The target is a GAF domain-containing protein from Betaproteobacteria.

Target sequence: MLAAPIPVNDQQRLDALRALLILDTPPEQRYDNIVRFAAEEFDMPVALITLVDENRQWFKARVGLDICETGRDVSFCGHAIVQPDIFVIADARQDLRFADNPLVTGTPYIVFYAGAPLAAPSGHVIGTLCLIDHRPRSLDATGLAILASLRDLLREELSGTGGQHA

Starting minibinder sequence: SDAERIEKFVKTPSDHFPDDLDALISLLENFAKYFDGNGDLDDDDKEIIKEYLEYFEELKKKQ

Predicted starting complex, target first:
């Protein structure tokens, strides 16, 4: 497998993530609503809000998984955060980077992955809103726009930019 | 058609985000932004999005 790459500014990125004070916090309705809507809208068995910590990806919200974290090196999310686009793998079993990845060959048996990079208020990419299926899938332009729109809503929630609440 | 999919998308969030007009407006504005420069939305789709945005903005003014 190709391990998740470490970006050149990773310490600054981790500082931005930790400044959110969100890691290891209890579930919150506002984030759970986003992943539930995403799972229903795309008819995906799994939707997650993922945060890429130094050595793990941690799930602030989850639909369809019973685990709350994995290692960073095996994460698809770790690949998604180092590039600007929605990261789409139509069938991980056919992708040389992921075909032997333990998340593909074992639980949770990822086949399809789509991860929209999530930026902190500083602009550092700290995680994703992502979709997972156990069968091959694709996203069209409308699907990509919907996922990006949900990721931008999530970014607003994380930053507390709903200043109308203050 | 894309119009039916878009209408479902604009209606469904109110079930998942009850009484959060800021989230609904932000979601629709974000969606329209991704299509605005690409030309993939037809005039009917743009009108549906505009009508729901105006509706939610008017509701927000009453809060």
């Amino acid at each position: 497998m190709l391990a998740a790459p470490i970006p050149v500014n990773d310490q600054q990125r981790l500082d931005a993530l930790r400044a959110l004070l969100i890691l290891d916090t209890p579930p919150e309705q506002r984030y759970d609503n986003i992943v539930r809507f995403a799972a229903e809208e795309f008819d995906m068995p799994v939707a997650l809000i993922t945060l890429v910590d130094e050595n793990r990806q941690w799930f602030k919200a989850r639909v369809g998984l019973d685990i709350c974290e994995t290692g960073r090196d095996v994460s698809f999310c770790g690949h998604a955060i180092v590039q600007p686009d929605i990261f789409v793998i139509a069938d991980a079993r056919q992708d040389l980077r992921f075909a032997d990845n333990p998340l593909v060959t074992g639980t949770p048996y990822i086949v399809f992955y789509a991860g929209a990079p999530l930026a902190a208020p500083s602009g550092h990419v700290i995680g994703t809103l992502c979709l997972i299926d156990h069968r091959p899938r694709s996203l069209d332009a409308t699907g990509l726009a919907i996922l990006a729109s949900l990721r931008d809503l999530l970014r607003e929630e994380l930053s507390g930019t709903g200043g109308q609440h203050a | 058609s894309d119009a039916e999919r878009i209408e479902k998308f604009v209606k469904t969030p109110s079930d998942h985000f009850p009484d959060d007009l800021d989230a609904l407006i932000s979601l629709l504005e974000n969606f329209a932004k991704y299509f605005d420069g690409n030309g993939d939305l037809d005039d009917d789709d743009k009108e549906i999005i505009k009508e729901y945005l105006e509706y939610f903005e008017e509701l927000k003014k009453k809060q």

All structures and changes in binding described here were computed, and none was confirmed by measurement.

## Variant 1: positions 15 and 30

Mutating the binder's aspartate 15 to arginine and asparagine 30 to leucine had an unfavorable predicted effect on binding. Asp15, in helix 1, had no lasting target contact. Asn30, in helix 2, had hydrogen-bonded to the backbone of target Ser149, which a leucine side chain cannot do. That may have been the cost, but the variant could not be placed reliably. The starting design remained the template.

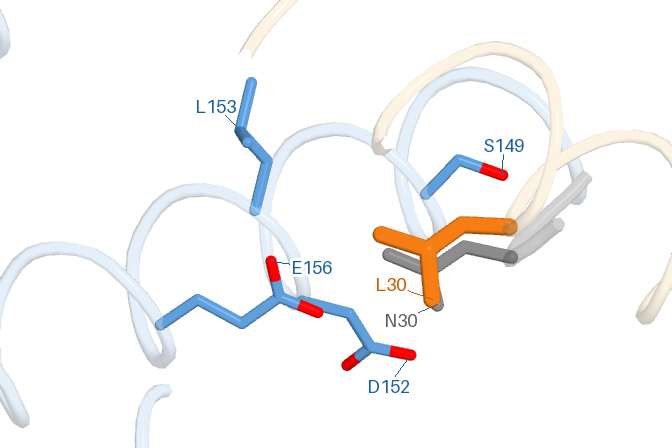
Asparagine 30 to leucine, with the old side chain gray, the new one orange, and target Ser149, Asp152, Leu153 and Glu156 blue. Throughout, dashed lines are the polar contacts of just the one model drawn; only those that persist from model to model count as bonds in the text.

## Variant 2: positions 30 and 34

With asparagine 30 to leucine and tyrosine 34 to histidine, the complex was predicted to be looser than the template's. Tyr34, in helix 2, had rested on target Ala145 and Ala148 and hydrogen-bonded to Arg151 and Asp152. No dependable model emerged, though two setbacks sharing Leu30 cast suspicion on that mutation.

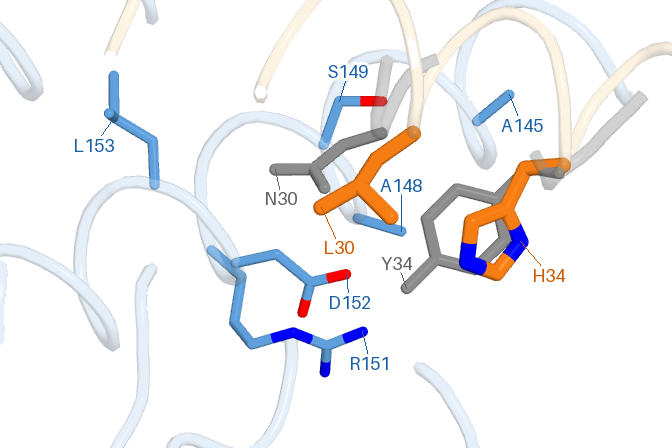
Tyrosine 34 to histidine and asparagine 30 to leucine, overlaid on the earlier pose near target Ser149, Arg151 and Asp152.

## Variant 3: positions 17 and 23

Next came phenylalanine 17 to leucine and alanine 23 to proline, which greatly worsened predicted binding. From the loop between the binder's helices, Phe17 had reached target Asn33, Ile34, Phe37 and Leu153, the last also touched by binder Ala23. The variant's placement was uncertain, but leucine may have underfilled this largely hydrophobic site, and proline may have distorted helix 2.

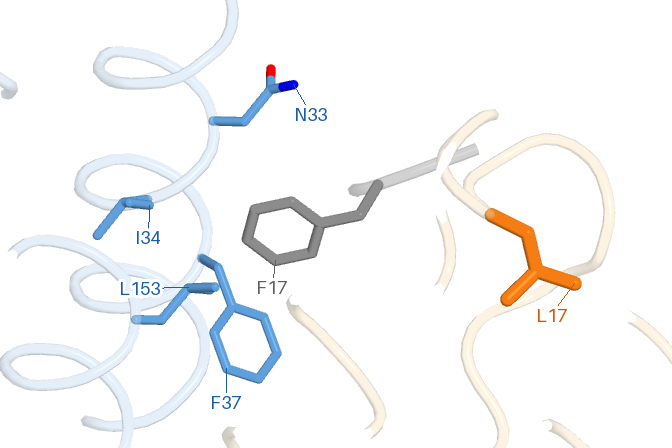
Phenylalanine 17 to leucine, overlaid on the earlier pose among target Asn33, Ile34, Phe37 and Leu153.

## Variant 4: positions 5 and 27

Changing arginine 5 to histidine and leucine 27 to valine was expected to make binding much weaker. Arg5, in helix 1, had formed a salt bridge with target Asp140, while Leu27, in helix 2, lay against target Ser149 and Leu150. Histidine is mostly neutral and valine is shorter and less suited to helices, so either could have hurt. There was no trustworthy structure to check.

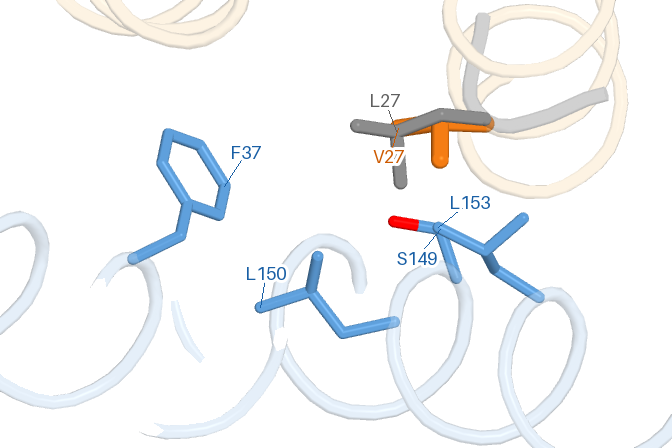
Leucine 27 to valine beside target Phe37, Ser149, Leu150 and Leu153.

## Variant 5: positions 13 and 16

The computed effect of proline 13 to alanine with histidine 16 to isoleucine was strongly favorable. In helix 1, Ala13 kept proline's contact with target Phe37. Ile16 gave up histidine's hydrogen bonds to target Asn33 and Glu40 and sat against Asn33 and Phe37, while binder Thr12 gained contact with target Glu40.

Alanine plausibly steadied the helix, and isoleucine may have suited the aromatic surface better, but their contributions were not separated. This variant became the template.

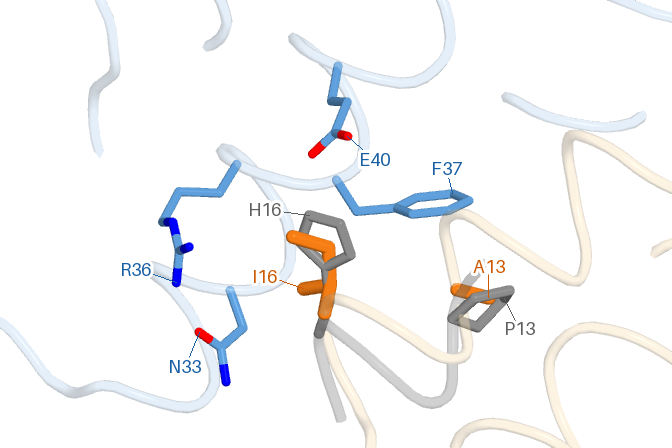
Histidine 16 to isoleucine and proline 13 to alanine, with target Asn33, Arg36, Phe37 and Glu40.

## Variant 6: positions 5 and 35

The binder bearing arginine 5 to asparagine and phenylalanine 35 to tyrosine formed a looser modelled complex. Asn5 lost the salt bridge to target Asp140 and only grazed Thr142. In helix 2, Tyr35 kept the ring's contacts with target Ala141, Thr142 and Ala145 and added a hydrogen bond to Thr142. That bond apparently could not make up for the missing charge pair.

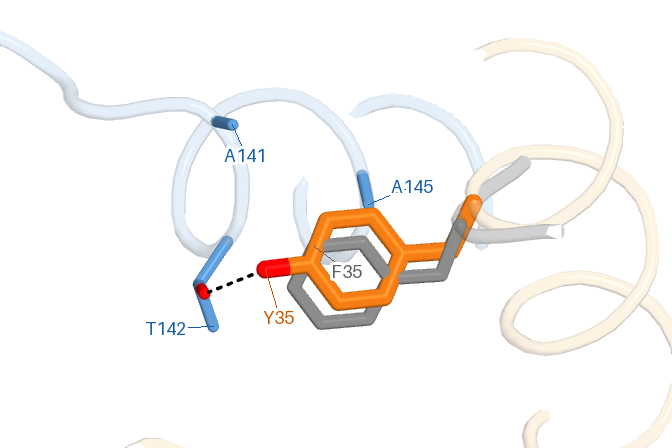
Phenylalanine 35 to tyrosine beside target Ala141, Thr142 and Ala145.

## Variant 7: positions 31 and 35

Consider phenylalanine 31 to leucine and phenylalanine 35 to leucine, which together greatly improved predicted binding. Leu31 stayed on target Ala145 and Ile146 and kept a backbone hydrogen bond with Ser149, but left Thr142. Leu35 held target Thr142 and Ala145 and left Ala141.

Elsewhere, binder Thr12 and Asn38 gained hydrogen bonds to target Glu41 and the Ala141 backbone, respectively, and binder Ile16 reached target Arg36. Less bulk on helix 2 may have let both helices settle better. Both leucines were carried forward into the template.

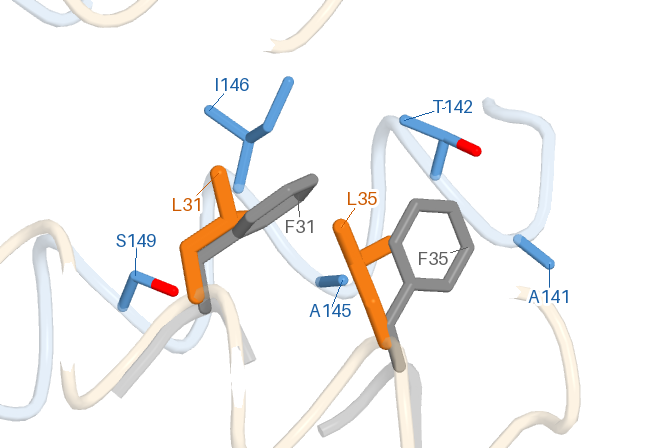
Phenylalanines 31 and 35 to leucine, with target Ala141, Thr142, Ala145, Ile146 and Ser149.

## Variant 8: positions 12 and 26

Introducing threonine 12 to arginine and serine 26 to arginine was predicted to weaken binding. Arg12 replaced a hydrogen bond to target Glu41 with a salt bridge, and Arg26, in helix 2, did likewise at target Glu156. Binder Lys8, however, lost its hydrogen bond to the target's Glu41 backbone. The new charge pairs may not have repaid the cost of ordering and desolvating two long side chains.

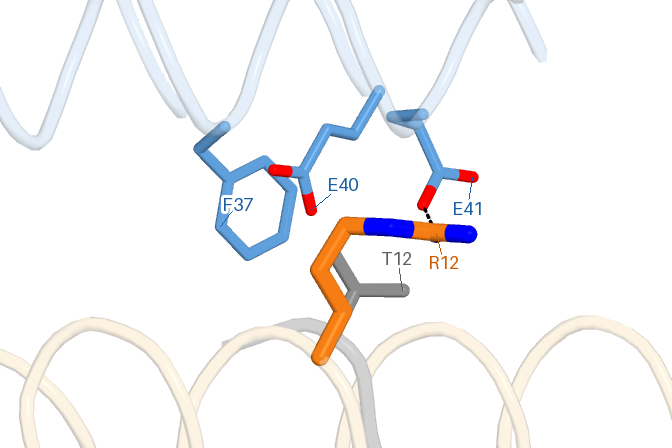
Threonine 12 to arginine near target Phe37, Glu40 and Glu41.

## Variant 9: positions 5 and 38

For arginine 5 to glycine with asparagine 38 to histidine, the predicted effect was strongly unfavorable. Neither new residue held on to the target, so the salt bridge to its Asp140 and the hydrogen bond to its Ala141 backbone both disappeared. Binder Asp15 also came near the like-charged target Glu40. Glycine may have compounded these losses by loosening helix 1.

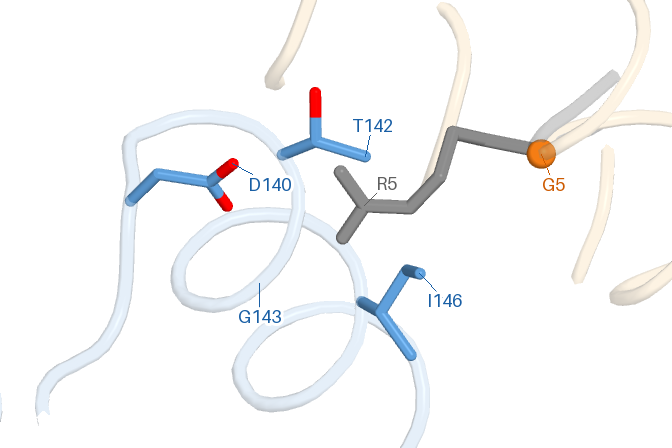
Arginine 5 to glycine beside target Asp140, Thr142, Gly143 and Ile146.

## Variant 10: positions 12 and 34

The complex carrying threonine 12 to arginine and tyrosine 34 to histidine was computed to be about as tight as the template's. Arg12 formed salt bridges with target Glu40 and Glu41. His34 kept tyrosine's contacts with target Ala145 and Ala148 and its hydrogen bond to Asp152, but lost Ser149 and Arg151. Gains and losses may have cancelled, or both may have been small. Neither mutation was kept.

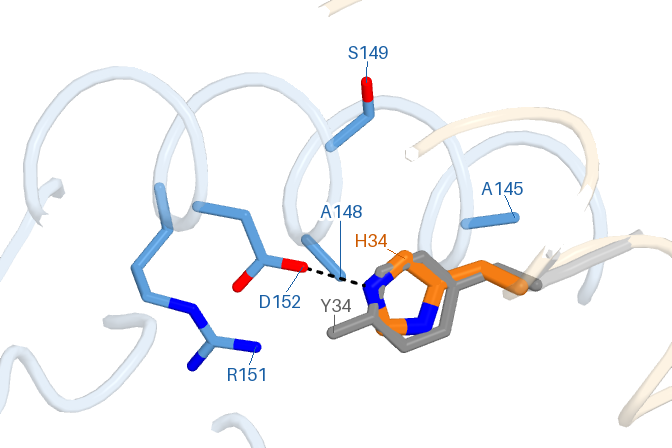
Tyrosine 34 to histidine among target Ala145, Ala148, Ser149, Arg151 and Asp152.

## Variant 11: positions 34 and 40

Then came tyrosine 34 to histidine with aspartate 40 to methionine, which left predicted binding essentially unchanged. His34 again bonded to target Asp152 but not Arg151. In the loop after helix 2, Met40 leaned on target Ala141, which aspartate had only brushed. Histidine thus seemed tolerable, pointing further to Leu30 as the problem in variant 2. The template stayed as it was.

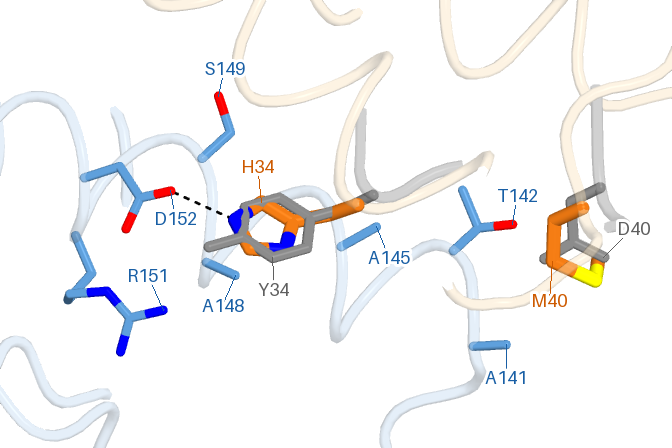
Tyrosine 34 to histidine and aspartate 40 to methionine, with target Ala141, Ala145, Arg151 and Asp152.

## Variant 12: positions 12 and 37

Mutating threonine 12 to arginine and glycine 37 to alanine was expected to make little difference to binding. Binder position 37, in helix 2, had no stable target contact either way. Arg12 again paired with target Glu40 and Glu41 while binder Lys8 lost its hydrogen bond, apparently an even trade, and the pair was not kept. This made Arg26 the likelier liability in variant 8.

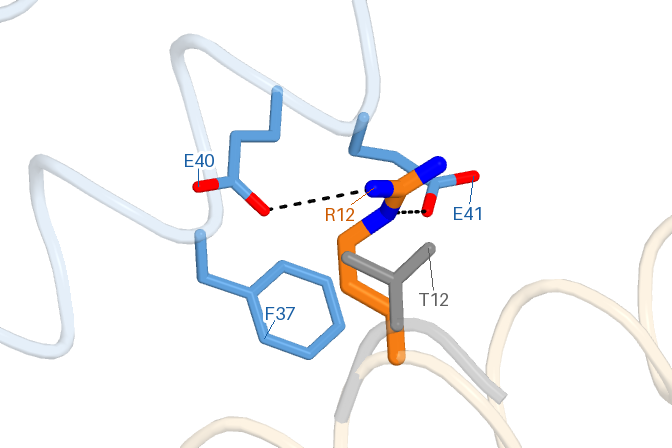
Threonine 12 to arginine beside target Phe37, Glu40 and Glu41.

## Variant 13: positions 31 and 33

The computed effect of leucine 31 to phenylalanine with lysine 33 to arginine was roughly neutral. Arg33, in helix 2, preserved lysine's salt bridge to target Asp152. Phe31 regained target Thr142, while binder Leu35 lost target Thr142 and Ala145, as though the two side chains competed for room. Leucine therefore seemed dispensable at position 31, at least alongside Leu35 and Arg33. The template was unchanged.

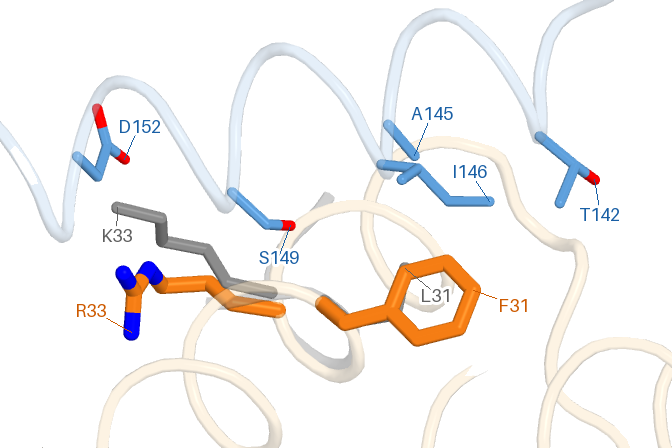
Leucine 31 to phenylalanine and lysine 33 to arginine, with target Thr142, Ala145, Ile146 and Asp152.

## Variant 14: positions 8 and 23

With lysine 8 to tyrosine and alanine 23 to leucine, the modelled complex was looser. In helix 1, Tyr8 lay against target Glu41 and hydrogen-bonded to the backbone of Glu40 instead of Glu41, while binder Thr12 lost its bond to target Glu41. Leu23 still touched target Leu153, but binder Phe17 no longer did, suggesting that the larger side chain had crowded it away.

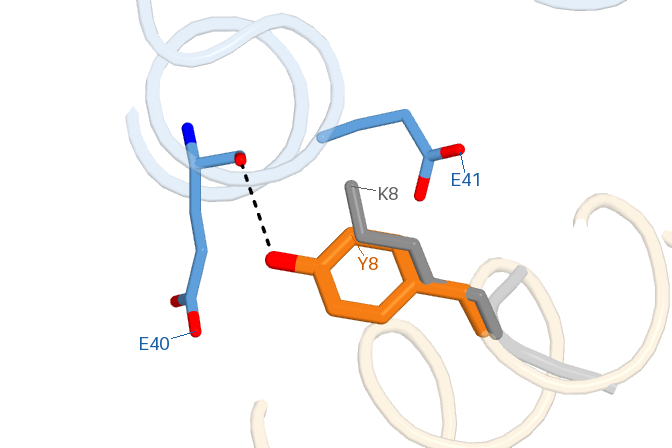
Lysine 8 to tyrosine beside target Glu40 and Glu41.

## Variant 15: positions 8 and 17

Take lysine 8 to histidine and phenylalanine 17 to asparagine, which sharply worsened predicted binding. His8 still hydrogen-bonded to target Glu41, but Asn17 touched only target Asn33, leaving Ile34, Phe37 and Leu153. Binder Thr12 and Asn38 also lost their hydrogen bonds. The likeliest cause was a small polar side chain failing to cover the hydrophobic patch.

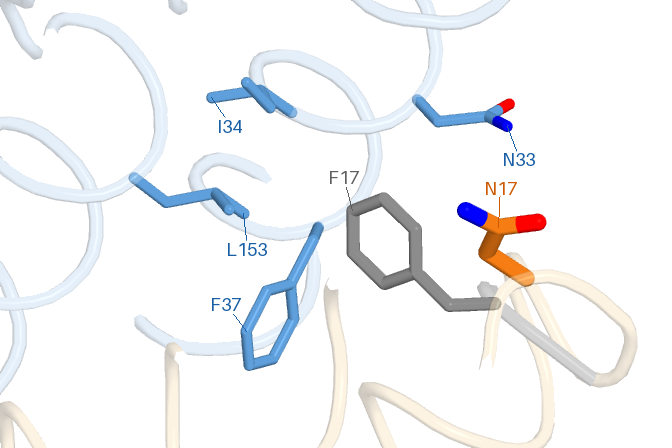
Phenylalanine 17 to asparagine among target Asn33, Ile34, Phe37 and Leu153.

## Variant 16: positions 5 and 17

Changing arginine 5 to lysine and phenylalanine 17 to histidine was predicted to make binding far weaker. Lys5 kept the salt bridge to target Asp140 and the contact with Thr142. His17 reached only target Asn33, and binder Ala23, Asn30 and Asn38 lost interactions too. This pointed to position 17, where a smaller, polar ring seemed a poor substitute for phenylalanine.

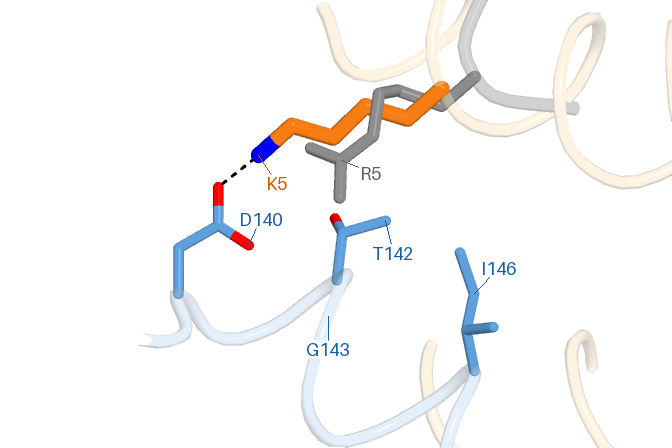
Arginine 5 to lysine beside target Asp140, Thr142, Gly143 and Ile146.

## The resulting design

The best design was variant 7, predicted to bind far more tightly than the start. It carried proline 13 to alanine, histidine 16 to isoleucine, and phenylalanines 31 and 35 to leucine, and its interface was modelled with confidence.

Final sequence: SDAERIEKFVKTASDIFPDDLDALISLLENLAKYLDGNGDLDDDDKEIIKEYLEYFEELKKKQ

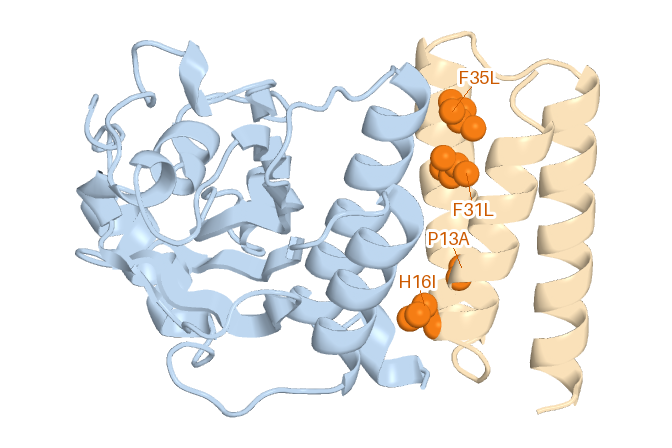
The final complex, with the target pale blue, the binder pale orange, and side chains that differ from the start as orange spheres.

The predictions favored hydrophobic cover for the target's Phe37, Ile146, Leu150 and Leu153, supplied by binder Phe9, Ala13, Ile16, Phe17, Ala23 and Leu27. Phe17 had the strongest case, since every variant replacing it fared far worse. Near target Ala145, two leucines at binder positions 31 and 35 were preferred to two phenylalanines, although a ring at 31 was tolerated.

Around that core, the models favored a positive side chain at binder position 5 for target Asp140, and asparagines at 30 and 38 to hydrogen-bond to the target backbone. Binder position 34 accepted tyrosine or histidine as a partner for target Asp152.

Because mutations came in pairs, these preferences remained inferences. On that footing, the predictions argued against proline in the binder's helices, polar or smaller residues at 17, a neutral residue at 5, leucine at 30 and extra bulk at 23. Arginines facing the target's glutamates made new salt bridges but brought no predicted gain.